Target, a putative quinol monooxygenase from unclassified Rhizobium: MLMVTGTVRLMDGDATAFAADLDSLASAARGRPGNLFFSAEVHDGDVAGFCVVELWRDQPSLSGHLAARDTADFIKRWGEKMIADIRKYDVVNERMLIDRQD
Starting binder, a nanobody of 114 residues: DVQLQESGGGLVQAGGSLRLSCAASGSTLSDYDVGWWRQAPGKEREFVARILMNLFTILADSVKGRFTISIDSAENTLALQMNRLKPEDTAVYYCFAGRRREYWGQGTQVTVSS

A model of the two together, with the target as the first chain:
């Protein structure tokens, strides 16, 4: 199981249009085979941008998303001015937040 | 932090080729969104090429089919191969690396003569 998380931001340009396109991509991604979670929300840190959190069943599922036409179109439209600081993590042992004390 | 130094600029005849190199120190370039911008005299700095997330290659329309961008991870360098050069490609070329902050090289002059 793969977790993908980090930030995306624009160096310059139409932040409203970028946010709308990113929201559309997130909505499409949630419908993809092997997507377990996808969130892209405004990040109020030192740099204006978006926090991304994704959970994917496996590498083939994530690779399918990265190769999808709408992902390519998004990168084509915004890639000149976008900065992405996104990392992929292998995650294991999913369980409830609170461990039961036995 | 990353420190960037361009090299490989020079004078070349129209139709010729040059290969620009950007050496990075202090950090690994494959951890950054990297690219090349250029600035001609009296003009604003303009986009040339990028590699995003160590995967997505993006080229300006004016250089598609002529320029190729790549990372050499072993040498920690970003390269721009420029083929079929035109006088309009004359500019100072800047290496770029972006993550939390944006880092720029000092620039290297490319001059394409008719």
């Amino acid at each position: 199981m793969l977790m993908v998380t980090g930030t995306v931001r624009l160096m310059d340009g139409d932040a409203t249009a970028f946010a709308a396109d990113l929201d559309s991509l997130a909505s499409a991604a949630r419908g993809r085979p092997g997507n377990l979670f996808f969130s892209a929300e405004v990040h109020d840190g030192d740099v204006a941008g978006f926090c991304v959190v994704e959970l994917w069943r496996d590498q083939p599922s994530l690779s399918g998303h990265l190769a999808a036409r709408d992902t390519a179109d998004f990168i084509k439209r915004w890639g000149e001015k976008m900065i992405a600081d996104i990392r992929k993590y292998d995650v294991v042992n999913e369980r409830m937040l609170i461990d039961r004390q036995d | 932090d990353v420190q960037l130094q361009e090299s490989g600029g020079g004078l070349v005849q129209a139709g010729g080729s040059l290969r620009l190199s950007c050496a990075a120190s202090g950090s690994t370039l494959s951890d950054y969104d990297v690219g090349w911008w250029r600035q001609a005299p009296g003009k604003e700095r303009e986009f040339v090429a990028r590699i995003l997330m160590n995967l997505f290659t993006i080229l300006a329309d004016s250089v598609k089919g002529r320029f190729t961008i790549s990372i050499d991870s072993a040498e920690n360098t970003l390269a721009l191969q420029m083929n079929r050069l035109k006088p309009e490609d004359t500019a100072v070329y800047y290496c770029f690396a972006g993550r939390r902050r944006e880092y720029w090289g000092q620039g290297t002059q490319v001059t394409v003569s008719s």

Residues are numbered sequentially along each chain as shown. Every structure and every change in binding described here is a model's prediction; none has been observed in an experiment.

The site on the target combines three kinds of surface. Helical residues Leu66, Ile75 and Gly79 offer a greasy, partly open patch, with Lys76, Glu80 and Lys81 adding charge around it. Strand residues Met82, Ile83 and Ala84 supply more greasy surface and some reachable backbone. Arg9, Asp85 and Arg87, also on strands, are charged, and Met11 sits in a loop.

In the starting model, the nanobody's CDR2 covers the helical patch, its CDR3 meets Arg9, Met11, Ile83 and Asp85, and Asp31 and Asp33 of CDR1 reach Arg87 and Ala84. This nanobody is the first reference. A mutant takes over as the reference only if its predicted binding improves.

### Mutant 1: L52G

Leu52, in CDR2, rests against target Gly79. The replacement, L52G, removes its whole side chain.

The result is a large predicted loss, and the reference stays. The model no longer settles on a reliable placement for Gly52. Glycine has no side chain with which to cover greasy surface, which probably accounts for the loss.

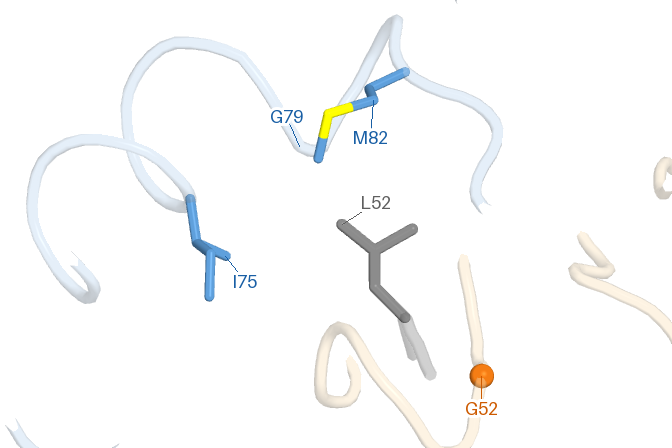
L52G, with the old side chain in gray, the new residue in orange and target residues Ile75, Gly79 and Met82 in blue. The close-ups each come from a single predicted structure, whose polar contacts are dashed; a bond that most other predictions lack is treated as absent in the text.

### Mutant 2: M53F, E102D

Two replacements come together. Met53, in CDR2, lies against target Ala84. Glu102, in CDR3, forms a salt bridge with target Arg9 and also touches Met11.

Predicted binding is reduced, so the reference is kept. Phe53 spreads over target Ile75, Met82, Ala84 and Ile86, while Asp102 keeps the salt bridge but loses Met11. Elsewhere, binder Ile58 loses Ile75 and Arg100 loses its backbone hydrogen bond to Arg9. More contact at position 53 does not bring a gain, and the pair leaves open which replacement is at fault.

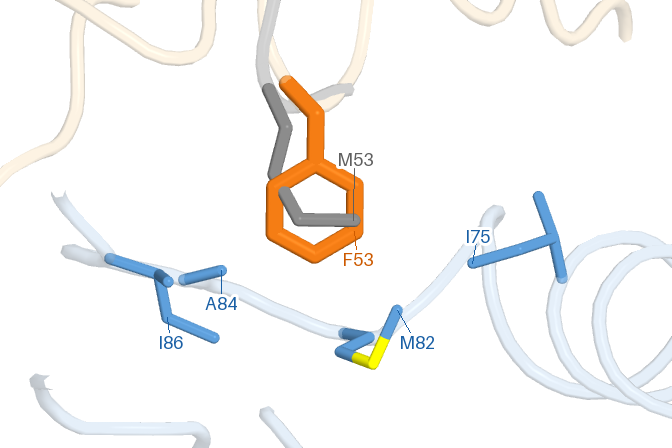
M53F beside target residues Ile75, Met82, Ala84 and Ile86.

### Mutant 3: F56Y

Phe56, in CDR2, packs against target Leu66 and Ile75. F56Y keeps the aromatic ring and adds a hydroxyl group.

Predicted binding is essentially unchanged, and the reference remains. Tyr56 still packs on Ile75, and its side chain now hydrogen-bonds to the backbone of Leu66 in place of the greasy contact there. One interaction seems to make up for the other.

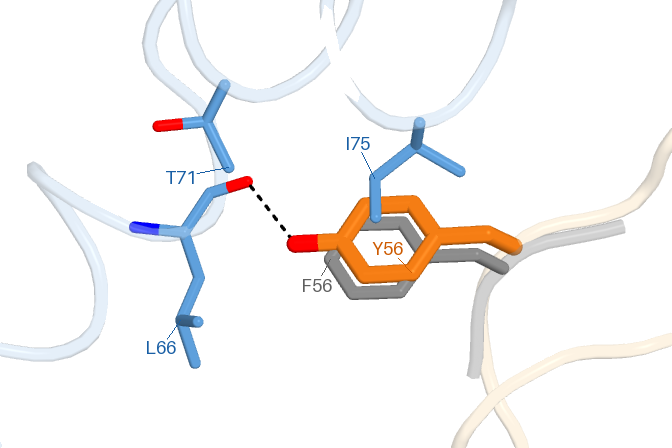
F56Y beside target residues Leu66, Thr71 and Ile75.

### Mutant 4: L52F, F56V

Here Leu52, which touches target Gly79, becomes the larger Phe, and Phe56, which covers target Leu66 and Ile75, becomes the smaller Val.

The model predicts a loss of binding, and the reference is not replaced. Phe52 moves onto target Ile75, Met82 and Ala84, while Val56 retains only Ile75. Binder Met53 gains Ile86, but Asp33 loses its packing on Ala84 and Ile58 loses Ile75. The greasy contacts are redistributed, and the blame cannot be divided between the two replacements.

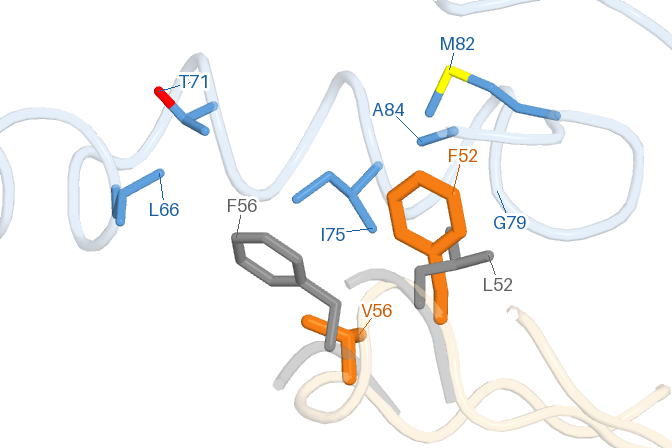
L52F and F56V beside target residues Leu66, Thr71, Ile75, Gly79, Met82 and Ala84.

### Mutant 5: G98R, R99Q

Both positions are in CDR3. Gly98 only brushes target Ile83. Arg99 packs on and forms a salt bridge with target Asp85, hydrogen-bonds to Arg9 through its own backbone, and sits close to the like charge of Arg87.

A large loss is predicted, leaving the reference in place. Neither new residue has a dependable position in the model. G98R puts a long, charged side chain near greasy Ile83, and R99Q gives up the charge that pairs with Asp85; either could contribute.

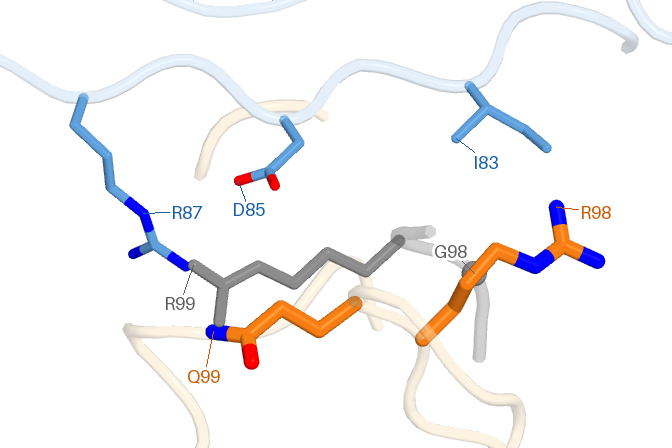
G98R and R99Q beside target residues Ile83, Asp85 and Arg87.

### Mutant 6: L52D

Leu52 is replaced again, this time by a short, negatively charged residue. In the reference it packs on target Gly79.

Predicted binding is greatly reduced, and the reference stands. No trustworthy pose emerges for Asp52. A charge is likely to be costly where the old side chain made a greasy contact.

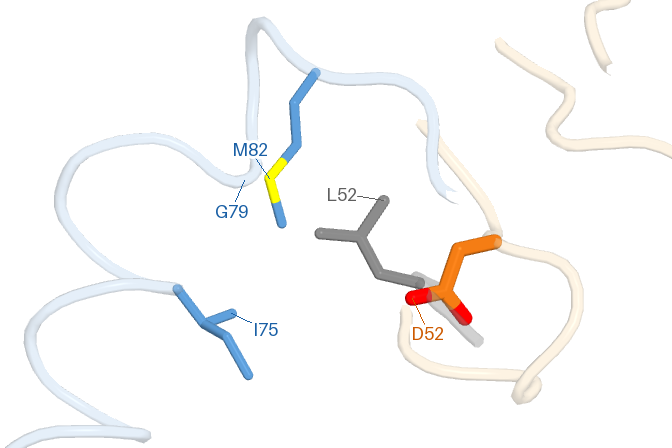
L52D beside target residues Ile75, Gly79 and Met82.

### Mutant 7: D33L

Asp33, in CDR1, uses its side chain to hydrogen-bond to the backbone of target Ala84, and it also packs on that residue. D33L swaps this polar group for a greasy one of similar size.

The predicted loss is large, so the reference carries on. The model cannot place Leu33 with confidence. Leucine's side chain cannot form the hydrogen bond, which is the likeliest reason.

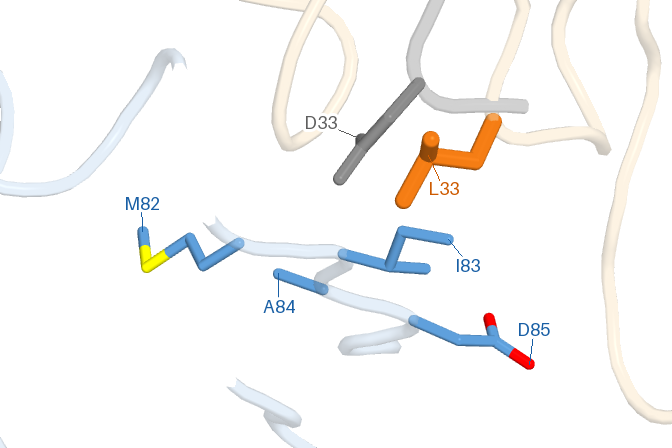
D33L beside target residues Met82, Ile83, Ala84 and Asp85.

### Mutant 8: R99L

R99L tests Arg99 alone. The old side chain pairs with target Asp85 but lies near Arg87, whose charge repels it; its backbone also bonds to Arg9.

Predicted binding holds level, and the reference is retained. Leu99 keeps the backbone hydrogen bond and the packing on Asp85 without the salt bridge. Binder Asp33 gains Ile83 and Met53 gains Ile86, while Asp31 loses its backbone bond to Arg87. Losing an attraction and a repulsion together may roughly balance.

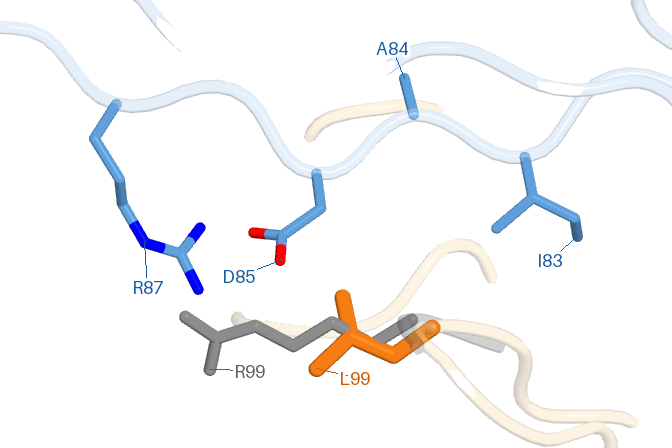
R99L beside target residues Ile83, Ala84, Asp85 and Arg87.

### Mutant 9: R50L

Arg50, in CDR2, hydrogen-bonds through its side chain to the backbone of target Gly79, Glu80 and Met82, and packs on Glu80. R50L puts a greasy side chain there.

This brings a large predicted loss, and the reference does not change. Leu50 has no well-defined pose. It can neither form those hydrogen bonds nor offer a positive charge beside Glu80, which fits the result.

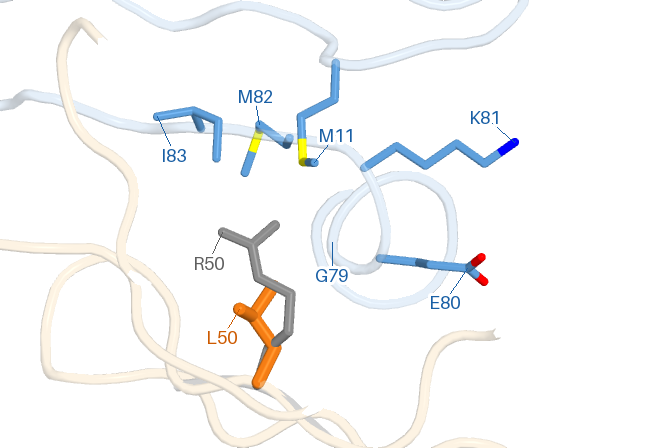
R50L, laid onto the earlier design's pose, beside target residues Met11, Gly79, Glu80, Lys81, Met82 and Ile83.

### Mutant 10: R101K

Arg101, in CDR3, comes only marginally near target Arg9. R101K keeps the positive charge.

The model sees no real difference in binding, and the reference stays as it was. Lys101 has the same marginal contact. A conservative swap at the edge of the interface would be expected to matter little.

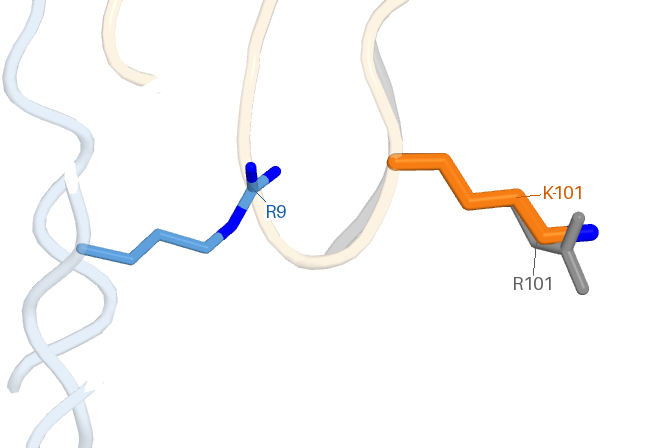
R101K beside target residue Arg9.

### Mutant 11: R100K

Arg100, next along CDR3, forms a salt bridge with target Asp85 and a backbone hydrogen bond to Arg9. R100K again exchanges one positive charge for another.

Predicted binding is improved, and R100K becomes the new reference. The contacts do not explain it: Lys100 is modelled as only lightly touching Arg9 and Asp85. What can be said is that the positive charge near Asp85 is preserved.

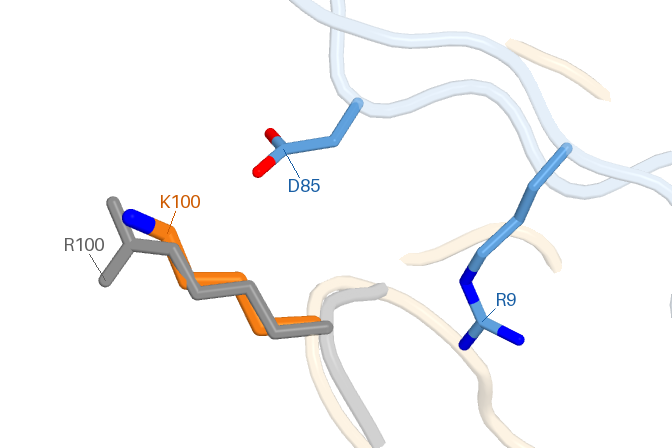
R100K beside target residues Arg9 and Asp85.

### Mutant 12: D33V, R99Y

Built on the R100K reference, this mutant changes Asp33, with its side-chain hydrogen bond to the backbone of target Ala84, and Arg99, with its salt bridge to target Asp85.

Binding is predicted to fall sharply, and the R100K reference is kept. Neither Val33 nor Tyr99 is placed reliably. Valine, like the leucine tried earlier, cannot form the hydrogen bond of Asp33, so D33V may be enough to cause the loss; the part played by R99Y is unknown.

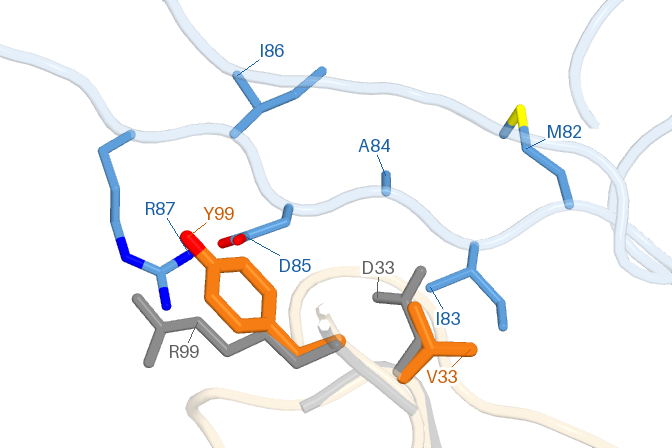
D33V and R99Y, laid onto the earlier design's pose, beside target residues Met82, Ile83, Ala84, Asp85, Ile86 and Arg87.

### Mutant 13: R50L, F96E

R50L returns, joined by F96E. Arg50 holds the backbone of target Gly79, Glu80 and Met82, and Phe96, in CDR3, packs on target Met11 and Ile83.

Again there is a large predicted loss, and the reference survives. Both new residues lack a confident position. R50L had a similar effect alone in the starting design. F96E sets a negative charge against greasy residues, which is unlikely to help, but its own effect is not isolated.

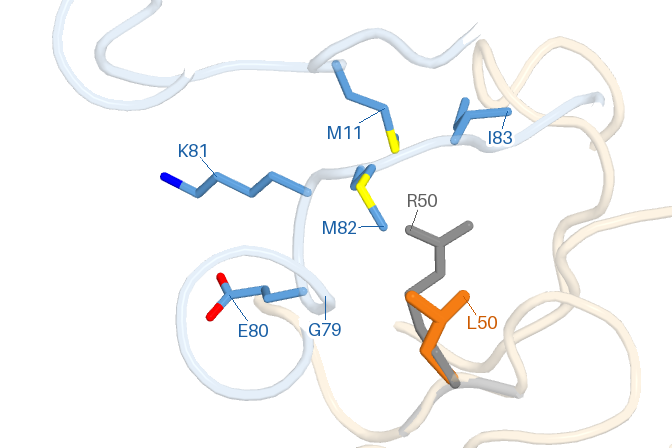
R50L, laid onto the earlier design's pose, beside target residues Met11, Gly79, Glu80, Lys81, Met82 and Ile83.

### Mutant 14: F56E

In the current reference, Phe56 packs on target Ile75. F56E replaces the aromatic ring with a negatively charged chain.

Predicted binding drops by a large margin, so the reference is unchanged. Glu56 finds no reliable pose. A charged group is a poor match for greasy Ile75, whereas the aromatic Tyr was tolerated here.

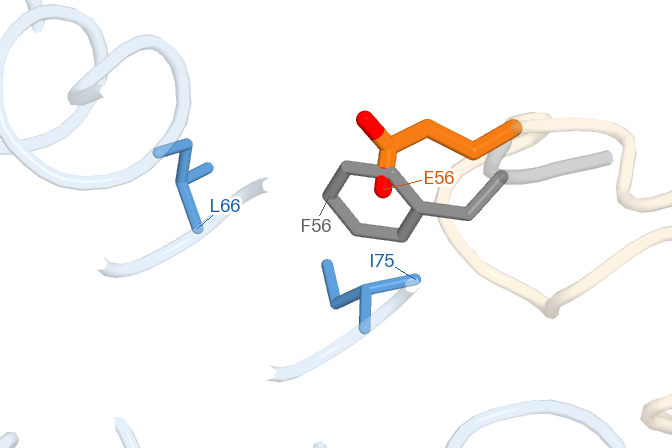
F56E beside target residues Leu66 and Ile75.

### Mutant 15: L55E

Leu55, in CDR2, has no steady contact with the target. L55E makes this position negatively charged.

A predicted gain follows, and L55E joins R100K in the new reference. Glu55 has no steady contact either, so the interface gives no direct explanation. Removing a greasy side chain that has no partner on the target may be part of it.

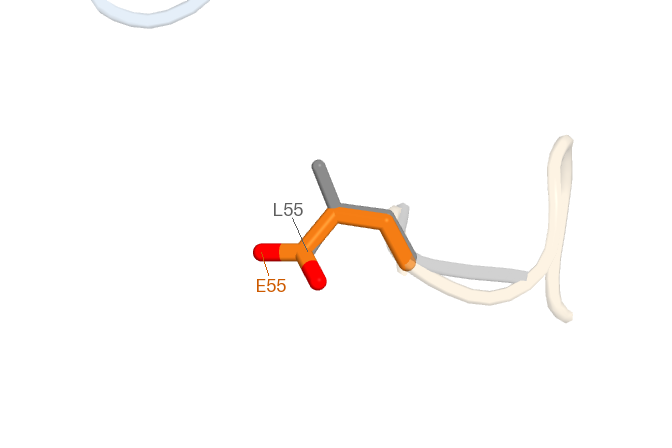
L55E, with no target residue close enough to be drawn.

### Mutant 16: M53L, G98A

Met53 packs on target Ala84, and Gly98 lies at the margin of target Ile83. Both replacements are greasy and modest in size.

The outcome is a predicted loss, and the reference holds. Leu53 touches Ala84 and Ile86, and Ala98 now packs on Ile83. Yet binder Leu52 shifts from Gly79 to Ile75 and Met82, Arg99 loses its backbone bond to Arg9, and Lys100 loses its salt bridge with Asp85. The lost polar contacts may outweigh the added greasy ones; the pair does not show which replacement is responsible.

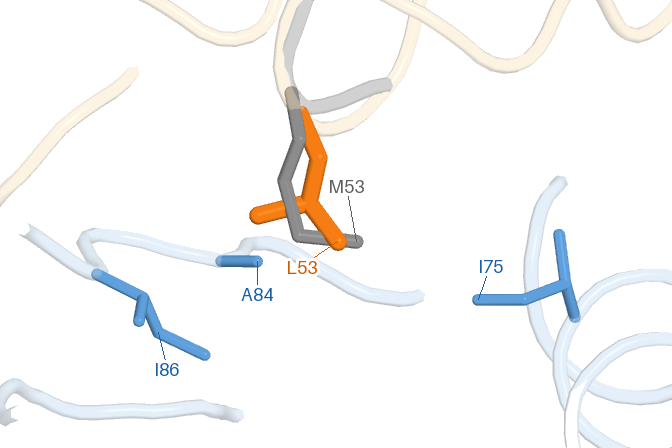
M53L beside target residues Ile75, Ala84 and Ile86.

### Mutant 17: R50L

R50L is now tried alone on the reference carrying R100K and L55E. There, Arg50's side chain hydrogen-bonds to the backbone of target Gly79 and Met82 and packs on Glu80.

Predicted binding suffers a large loss, and the reference is retained. Leu50 is once more without a reliable placement, consistent with the need for a polar, positively charged side chain.

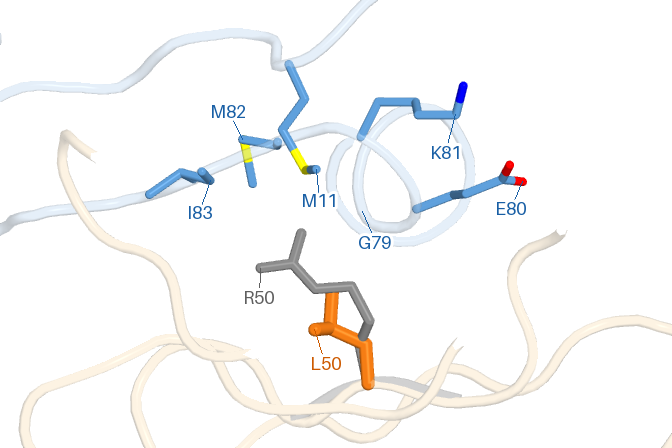
R50L, laid onto the earlier design's pose, beside target residues Met11, Gly79, Glu80, Lys81, Met82 and Ile83.

### Mutant 18: E55A, I58V

Glu55 has no steady target contact, and E55A trims it to a small, neutral residue. Ile58, also in CDR2, packs on target Ile75 and Gly79; I58V shortens it slightly.

Predicted binding is improved, and both replacements enter the reference. Ala55 still makes no steady contact, and Val58 only grazes Ile75, Lys76 and Gly79. The contacts therefore do not account for the gain, nor can it be assigned to either replacement.

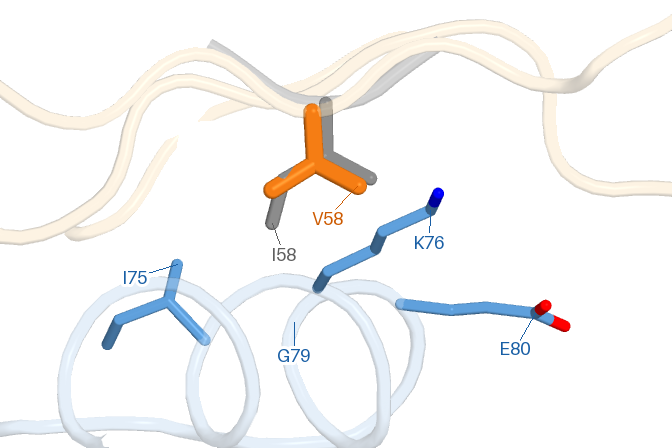
I58V beside target residues Ile75, Lys76, Gly79 and Glu80.

### Mutant 19: G98T, R99L

Gly98 barely meets target Ile83, while Arg99 pairs with target Asp85 and bonds to Arg9 through its backbone. G98T adds a branched side chain, and R99L removes a charge.

The predicted loss is large, and the reference is not displaced. Neither Thr98 nor Leu99 has a dependable pose. Since R99L alone made no difference in the starting design, suspicion falls on G98T or on the combination, perhaps because threonine is bulkier than glycine.

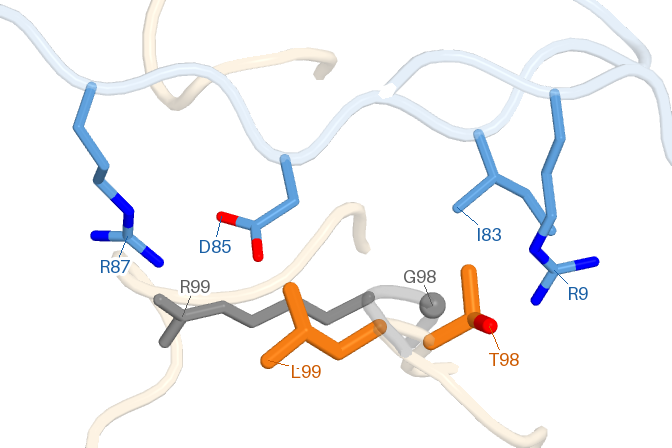
G98T and R99L beside target residues Arg9, Ile83, Asp85 and Arg87.

### The final design and what the target wants

The best design is the reference set by mutant 18. It differs from the start by R100K, L55A and I58V, and its predicted gain over the start is large.

Final binder: DVQLQESGGGLVQAGGSLRLSCAASGSTLSDYDVGWWRQAPGKEREFVARILMNAFTVLADSVKGRFTISIDSAENTLALQMNRLKPEDTAVYYCFAGRKREYWGQGTQVTVSS

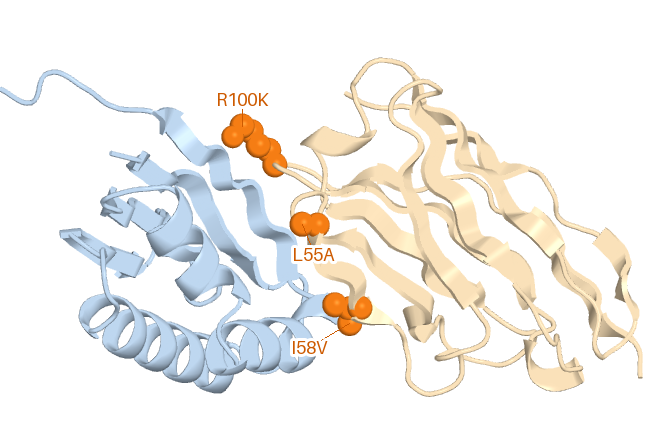
The whole final complex, with the target in pale blue, the binder in pale orange and the side chains that differ from the start as orange spheres.

The predictions favor a binder that matches greasy to greasy and polar to polar across this site. In CDR2, position 50 calls for Arg, whose side chain reaches the backbone of target Gly79 and Met82 beside Glu80; Leu brought a large predicted loss each time. Position 52 favors Leu against Gly79 and Met82, with Gly and Asp both strongly disfavored. Position 56 wants an aromatic ring over Leu66 and Ile75: Phe and Tyr are about equal, and Glu is to be avoided. Met is the best residue tried at 53, though Phe and Leu were tested only alongside other changes.

In CDR1, Asp33 should stay, to hydrogen-bond to the backbone of Ala84; greasy replacements fared badly. In CDR3, Lys is preferred to Arg at position 100, near Asp85, for reasons the contacts leave unclear. Position 99 accepted Leu in the starting design, so its salt bridge with Asp85 seems dispensable there. Gly98 is best left alone, although each of its replacements came with a second one. Phe96 against Met11 and Ile83, and Glu102 paired with Arg9, look worth keeping on similarly incomplete evidence.

Position 55 touches nothing steadily, and there the predictions favor giving up a large greasy side chain. Val at 58 belongs to an improved pair, so its own value remains unproven. Above all, avoid putting charge against the greasy patch, or a greasy side chain where the target's backbone needs a hydrogen-bonding partner.